# Tuning a nanobody against yeast dynein light chain

The target was a dynein light chain from budding yeast (Saccharomycetales). The binding site covered one face of a helix, a neighbouring strand and the loop after that strand.

Target sequence: MSTDMQEVVFNLTEKALQSYKKNAELSAYLKKEMDKQYGTTWHCIVGKNFGSFVSHEAGNFIYFYIGDRAFQLFKTS

Starting nanobody: QVQLQESGGGLVQAGGSLRLSCAASGSYSGSIYVGWYRQAPGKEREFVAGIFRSGRTTYADSVKGRFTISRDNDTVYLQMNSLKPEDTAVYYCAALDPAGPPGSPIEPYWGQGTQVTVSS

Modelled complex:
Amino acid sequence: MSTDMQEVVFNLTEKALQSYKKNAELSAYLKKEMDKQYGTTWHCIVGKNFGSFVSHEAGNFIYFYIGDRAFQLFKTS
Amino acid sequence: QVQLQESGGGLVQAGGSLRLSCAASGSYSGSIYVGWYRQAPGKEREFVAGIFRSGRTTYADSVKGRFTISRDNDTVYLQMNSLKPEDTAVYYCAALDPAGPPGSPIEPYWGQGTQVTVSS
Repeated sequence: MSTDMQEVVFNLTEKALQSYKKNAELSAYLKKEMDKQYGTTWHCIVGKNFGSFVSHEAGNFIYFYIGDRAFQLFKTS
Repeated sequence: QVQLQESGGGLVQAGGSLRLSCAASGSYSGSIYVGWYRQAPGKEREFVAGIFRSGRTTYADSVKGRFTISRDNDTVYLQMNSLKPEDTAVYYCAALDPAGPPGSPIEPYWGQGTQVTVSS
């Protein structure tokens, strides 16, 4: 994921955390904003502990922690 | 790259105060997000407090109203007031760096840890 796109994701995550407490709300907000800004189809998983194995478009995947929550976003066709 | 060094730990009586510092250095003048985490013996590491580059802060419920996180460029502070024996742990700072290998998880940079011991 490009540095510019990473900054967008981090800023959206900070904004989401101002408005929402539930993981489902955070994931929905982030998915919808990424679809809006970069086109469909994005997916987002938010949780404390999870395993995942996904296919994604090259360069359109990010996984990071804020606090004790992990955020995973990726794009598919 | 970011290098982190914690300081300010020590022994304090219950009800006392300590101020932890996390000094960061590297190619970036500040990380997007810096967090304080703690781990007591036999327990999982838990989030304590975090601060965004914007200055926005987040706190674990267990420390709200007692702990304050602040930031001055590359140094992040954790002011811990009204300390309790249950706050006894090794305290770590972690910095989220936006620049990482493509396709890899963004791993935080961790400090070495500083021991905080609160006696009754």

All structures and binding outcomes here were computed, and none was measured. Each mutant was built on and compared with the parent sequence, meaning the best design up to that point. Swaps were always in the binder, and numbering runs sequentially along each chain rather than by an antibody scheme.

## The helix face and the end of the strand

The first mutant changed isoleucine 32 to valine in CDR1 and proline 98 to isoleucine in CDR3. Both old residues lay against target Phe10, and Pro98 made a backbone hydrogen bond to target Gln6. With these swaps, the binder was predicted to rank above the parent sequence, and both were kept. Val32 still met Phe10, while Ile98 covered target Thr3, Glu7 and Phe10. Wider coverage of the helix may have helped, though neither swap was tested alone.

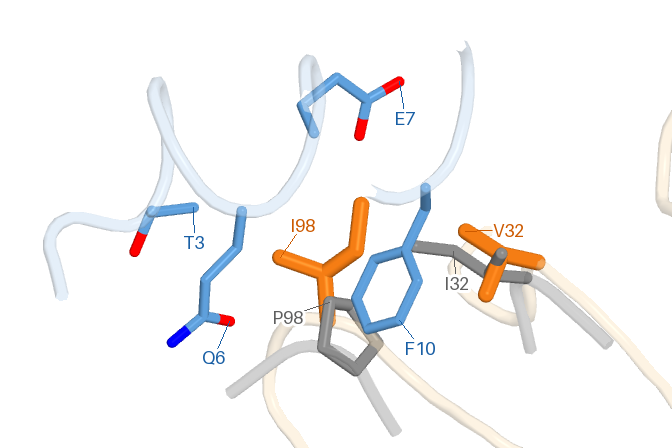
Proline 98 to isoleucine and isoleucine 32 to valine, old side chains gray and new ones orange, with target Thr3, Gln6, Glu7 and Phe10 in blue. Only one of the repeated predictions is pictured each time, with dashes for its possible hydrogen bonds; the text counts only contacts that most of the models share.

Next came phenylalanine 52 to isoleucine in CDR2, where the ring had rested on target Glu14 and Ile66. Predicted binding strength was far lower than for the parent sequence. No reliable pose emerged, perhaps because a branched side chain could not replace a flat ring between helix and strand.

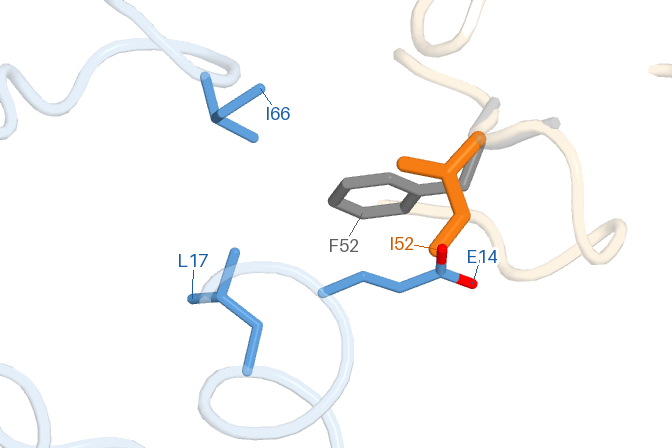
Phenylalanine 52 to isoleucine, overlaid on the parent pose, with target Glu14, Leu17 and Ile66.

Tyrosine 33 to arginine was paired with serine 54 to proline. Tyr33 had covered target Ile66 and Gly67 and hydrogen-bonded to the Gly67 backbone, while Ser54 bonded to target Glu14. In terms of modelled binding, this was a large step backward. The binder found no clear placement, plausibly because an aromatic ring and both hydroxyls were gone.

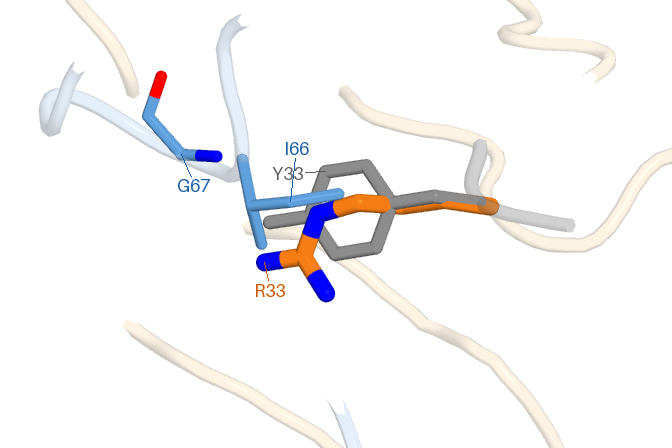
Tyrosine 33 to arginine, overlaid on the parent pose, with target Ile66 and Gly67.

Another mutant combined serine 54 to arginine with serine 104 to arginine. Ser54 had bonded to target Glu14, and Ser104 grazed target Phe61 and Tyr63. It was expected to bind more weakly than the parent sequence. Arg54 only brushed target Asn11 and Glu14, and Arg104 found no lasting partner. Losing the hydrogen bond without gaining a salt bridge probably contributed.

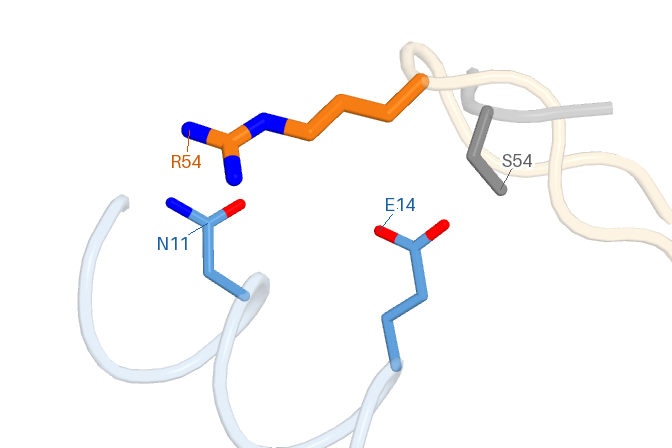
Serine 54 to arginine, with target Asn11 and Glu14.

Phenylalanine 52 to tyrosine came with isoleucine 98 to valine. Phe52 had contacted target Glu14 and Ile66, and Ile98 target Thr3, Glu7 and Phe10. The prediction ranked this binder far below the parent sequence. Without a dependable pose, the contacts could not assign blame.

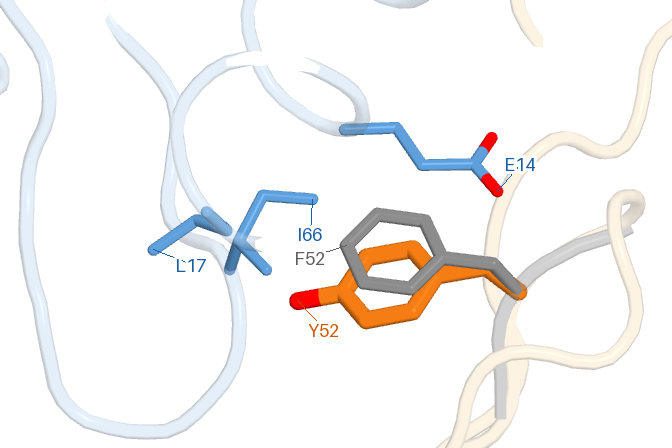
Phenylalanine 52 to tyrosine, overlaid on the parent pose, with target Glu14, Leu17 and Ile66.

Arginine 56 to histidine and leucine 96 to proline replaced residues touching target Gln18 and Phe10, respectively. Computed binding strength seemed lower than for the parent sequence. His56 skimmed target Glu14 and Gln18, and Pro96 kept Phe10, but the pose shifted: binder Tyr33 stopped packing against target Gly67, and binder Ile98 lost target Glu7. Proline may have distorted the base of CDR3.

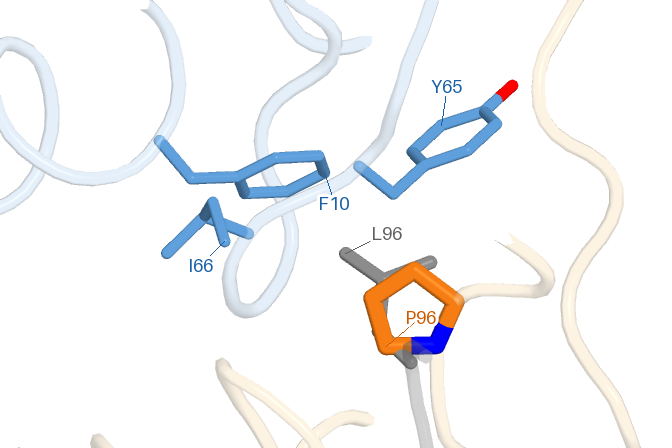
Leucine 96 to proline, with target Phe10, Tyr65 and Ile66.

## Across the three CDRs

One mutant combined phenylalanine 52 to asparagine, isoleucine 98 to proline and isoleucine 106 to valine. Phe52 had bridged target Glu14 and Ile66, Ile98 lay along the helix, and Ile106 touched target Ile62 while pairing backbones with target Tyr63. For predicted binding, this was a major setback. No convincing pose remained, possibly because three nonpolar contacts shrank together.

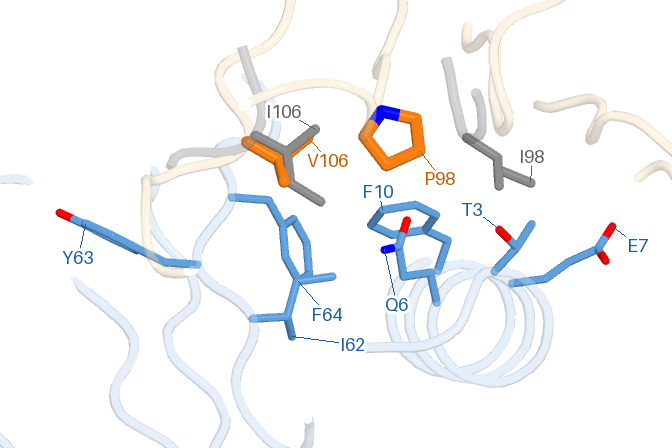
Isoleucine 106 to valine and isoleucine 98 to proline, with target Thr3, Glu7, Phe10, Ile62 and Tyr63.

Then came valine 32 to isoleucine, phenylalanine 52 to arginine and proline 105 to glycine. On the target, Val32 had met Phe10, Phe52 had met Glu14 and Ile66, and Pro105 had met Tyr63 and Tyr65. The mutant was expected to bind much more weakly than the parent sequence. Its placement was uncertain. Since the starting design tolerated Ile32, the lost ring or a looser CDR3 seemed likelier causes.

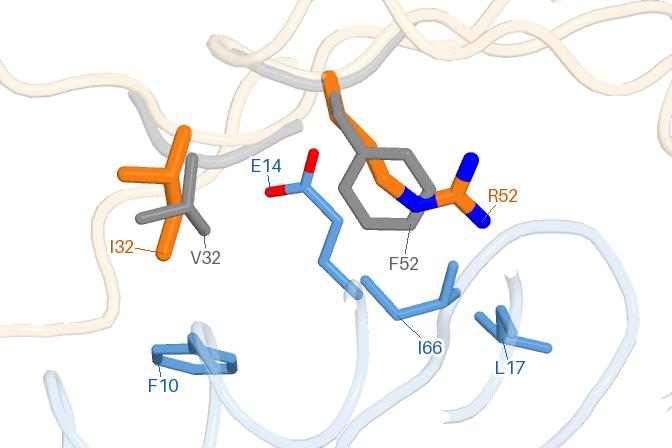
Phenylalanine 52 to arginine and valine 32 to isoleucine, overlaid on the parent pose, with target Phe10, Glu14, Leu17 and Ile66.

Arginine 53 to lysine, leucine 96 to valine and serine 104 to arginine followed. Arg53 had formed a salt bridge with target Glu7, Leu96 leaned on target Phe10, and Ser104 grazed target Phe61 and Tyr63. The binder was computed to rank far below the parent sequence and had no trustworthy pose. Lysine and valine preserve charge and greasiness, respectively, but may have lacked the reach.

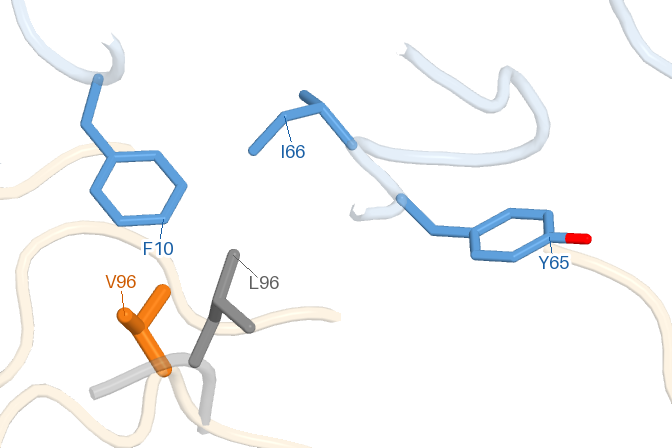
Leucine 96 to valine, overlaid on the parent pose, with target Phe10, Tyr65 and Ile66.

Tyrosine 33 to glutamate, phenylalanine 52 to asparagine and arginine 56 to valine went in together. The two rings had shared target Ile66, also touching Gly67 and Glu14 respectively, while Arg56 met target Gln18. Modelled binding strength was far below that of the parent sequence. The complex was poorly defined, likely because polar side chains made poor partners for Ile66.

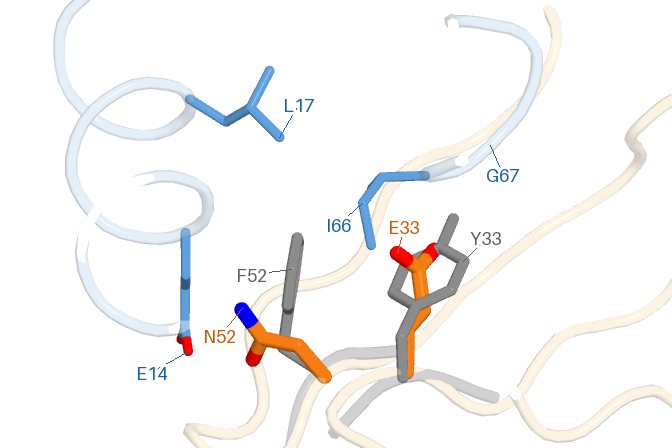
Tyrosine 33 to glutamate and phenylalanine 52 to asparagine, overlaid on the parent pose, with target Glu14, Leu17, Ile66 and Gly67.

## CDR2 and the length of the helix

Arginine 56 to tryptophan replaced a side chain resting on target Gln18. In terms of predicted binding, it was an improvement, and it entered the parent sequence. Trp56 spread over target Glu14, Leu17 and Gln18, so the broad indole probably buried more of the helix.

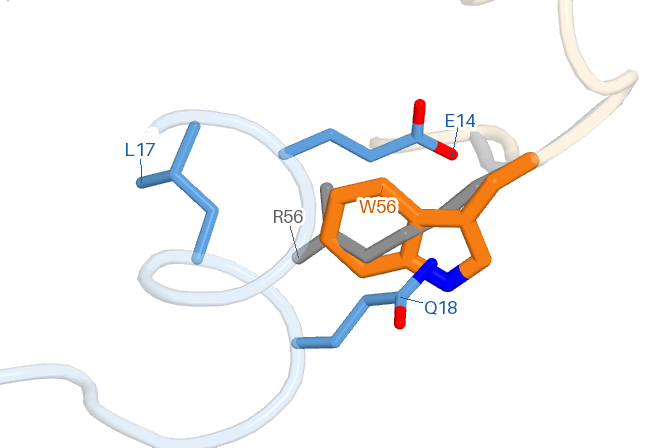
Arginine 56 to tryptophan, with target Glu14, Leu17 and Gln18.

The next mutant carried tryptophan 56 to phenylalanine, glycine 103 to aspartate and isoleucine 106 to alanine. Trp56 had covered that helix patch, Gly103 had no stable partner, and Ile106 held target Ile62 and Tyr63. It was expected to bind about as tightly as the parent sequence, which stayed in place. Phe56 covered the same patch, Asp103 brushed target Met1 and Gly59, and binder Phe52 gained target Leu17. Ala106 kept both the packing and the backbone bond, which may explain why trimming it was tolerated here.

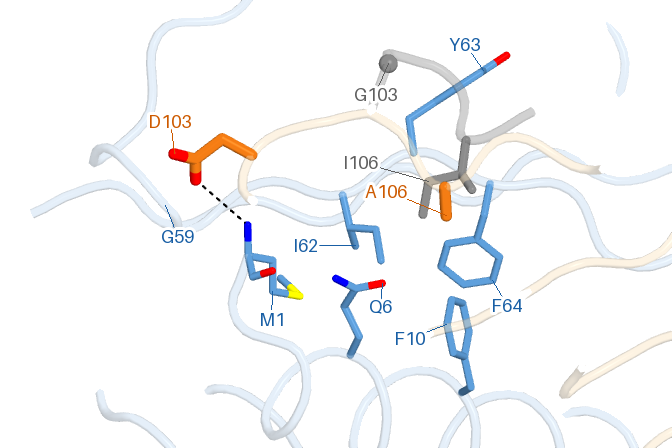
Isoleucine 106 to alanine and glycine 103 to aspartate, with target Met1, Gly59, Ile62 and Tyr63.

Tyrosine 33 to glycine, arginine 53 to tryptophan and isoleucine 98 to threonine came next. On the target, Tyr33 had held Ile66 and Gly67, Arg53 had paired with Glu7, and Ile98 had covered Thr3, Gln6 and Phe10. The binder's predicted rank fell far below the parent sequence. It docked differently, with Gly33 and Trp53 lacking steady partners and Thr98 pairing backbones with target Tyr65. Too many anchors had probably gone at once.

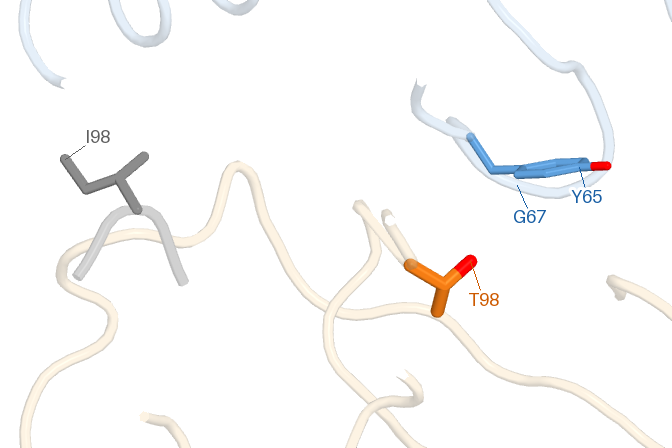
Isoleucine 98 to threonine, with the parent overlaid on the mutant's pose beside target Tyr65 and Gly67.

Phenylalanine 52 to tyrosine was then tried alone, at the contact with target Glu14 and Ile66. Predicted binding strength was far lower than for the parent sequence. Tyr52 kept both partners and added target Leu17, so the contacts did not explain the drop. The cost of burying a hydroxyl was one possibility.

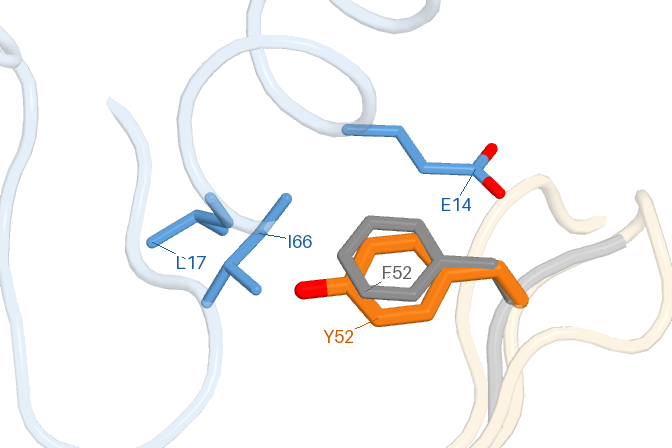
Phenylalanine 52 to tyrosine, with target Glu14, Leu17 and Ile66.

## CDR3 and the strand edge

Glycine 100 to proline, proline 101 to alanine and proline 105 to tyrosine were combined. Only Pro105 had had a steady partner, target Tyr63. For computed binding, this was an improvement over the parent sequence, and all three were carried forward. Tyr105 lay against target Phe61 and Tyr63, Ala101 grazed target Met1, Ser2 and Thr3, and Pro100 stayed free. New backbone hydrogen bonds joined binder Gly103 to target Met1 and binder Ser104 to target Tyr63. Aromatic packing and a reshaped loop may both have contributed.

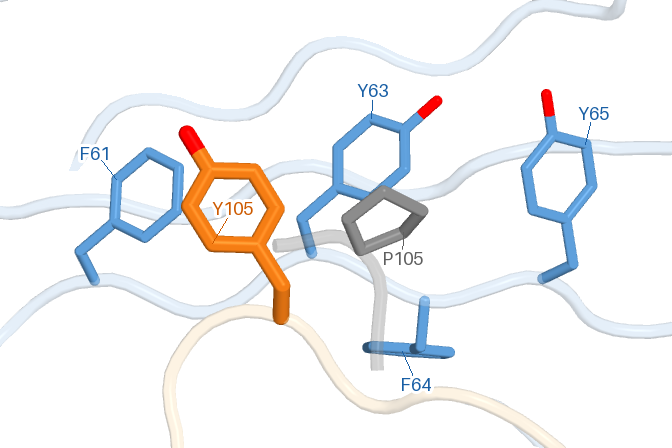
Proline 105 to tyrosine, with target Phe61, Tyr63, Phe64 and Tyr65.

Alanine 99 to glutamate, proline 102 to glycine and serine 104 to glutamate followed. Ala99 had made a backbone hydrogen bond to target Gln6, Pro102 grazed target Met1, and Ser104 touched target Phe61 while bonding to Tyr63. The mutant was expected to bind about as tightly as the parent sequence and was set aside. Both glutamates kept the old contacts, presumably because backbone bonds depend little on the side chain. Gly102 brushed target Met1 and Gln6, and binder Ile106 lost target Phe64.

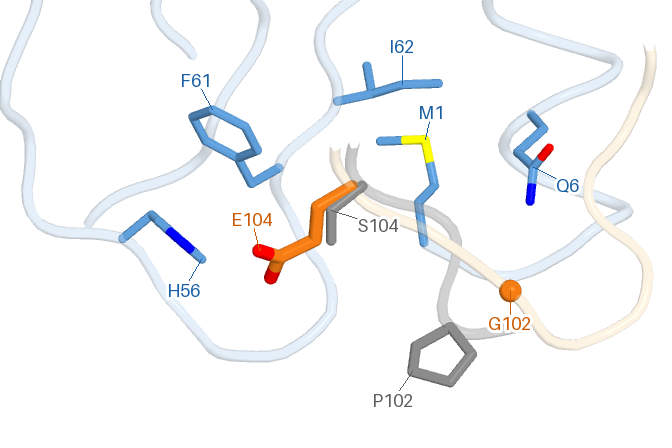
Serine 104 to glutamate and proline 102 to glycine, with target Met1, Gln6, His56, Phe61 and Ile62.

Serine 104 to glutamate was also made alone, at the contact with target Phe61 and Tyr63. The binder was predicted to rank alongside the parent sequence, which was retained. Glu104 preserved both the packing and the backbone bond, suggesting that its charge added little.

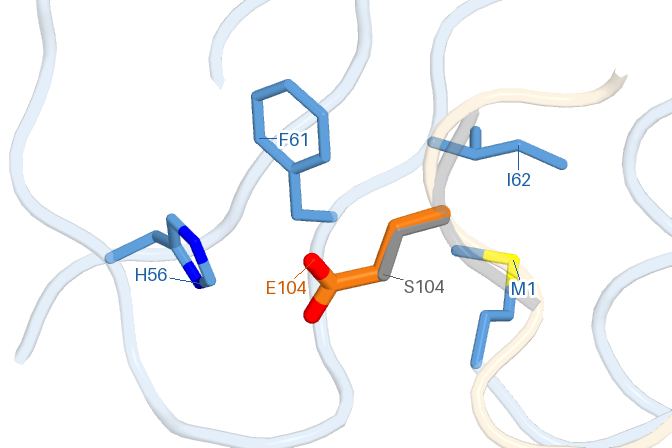
Serine 104 to glutamate, with target Met1, His56, Phe61 and Ile62.

Aspartate 97 to leucine altered a residue with no regular target contact. Modelled binding strength seemed level with the parent sequence, and the swap was not kept. Leu97 found no partner either, so its nonpolar surface apparently went unused.

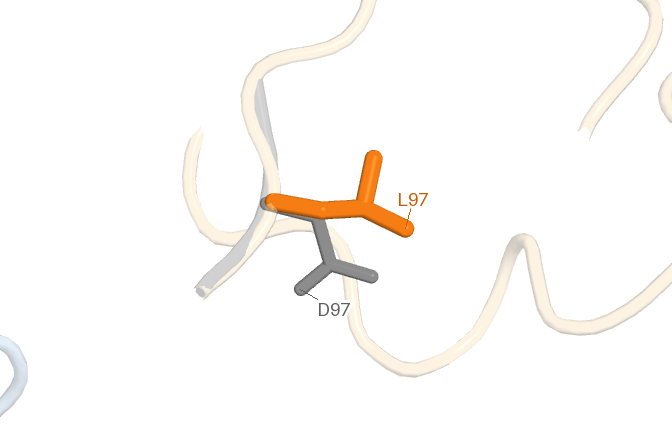
Aspartate 97 to leucine, with no target residue near enough to draw.

## The interface as a whole

The best design carried Val32, Trp56, Ile98, Pro100, Ala101 and Tyr105. It was predicted to bind far better than the starting nanobody, with a confidently modelled interface.

Final sequence: QVQLQESGGGLVQAGGSLRLSCAASGSYSGSVYVGWYRQAPGKEREFVAGIFRSGWTTYADSVKGRFTISRDNDTVYLQMNSLKPEDTAVYYCAALDIAPAPGSYIEPYWGQGTQVTVSS

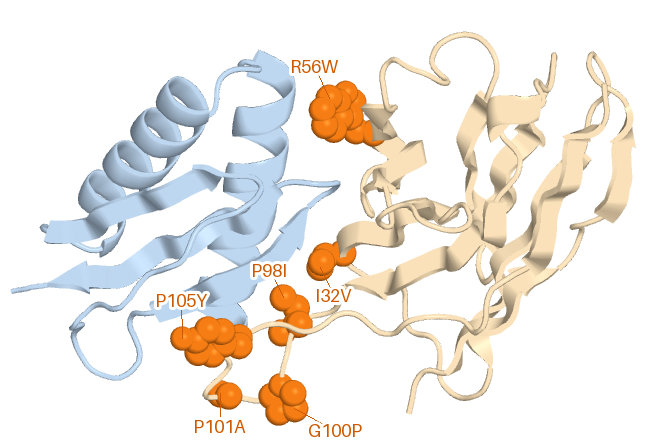
The final complex, with the target pale blue, the binder pale orange and side chains that differ from the start as orange spheres.

The predictions favored phenylalanine at binder position 52, between target Glu14 and Ile66. Every mutant that replaced it fared far worse, even with tyrosine. Along the helix, they favored an aromatic at 56 over target Leu17 and Gln18, and aliphatic residues at 32, 96 and 98 around target Phe10. The best design also kept binder Tyr33, Tyr37 and Phe47 around target Gly67, along with polar links from Arg53 to target Glu7 and from Ser54 to target Glu14. Positions 33, 53 and 54 were only changed in combinations, and 37 and 47 never, so their individual worth remained uncertain.

At the strand, the models favored a CDR3 whose backbone paired with target Tyr63 through positions 104 and 106, with Tyr105 against target Phe61 and Tyr63. Positions 97 and 104 had some latitude. The changes to avoid, on these predictions, were replacing Phe52, stripping several anchors together and, more tentatively, placing proline at 54 or 96 or arginine at 54 or 104.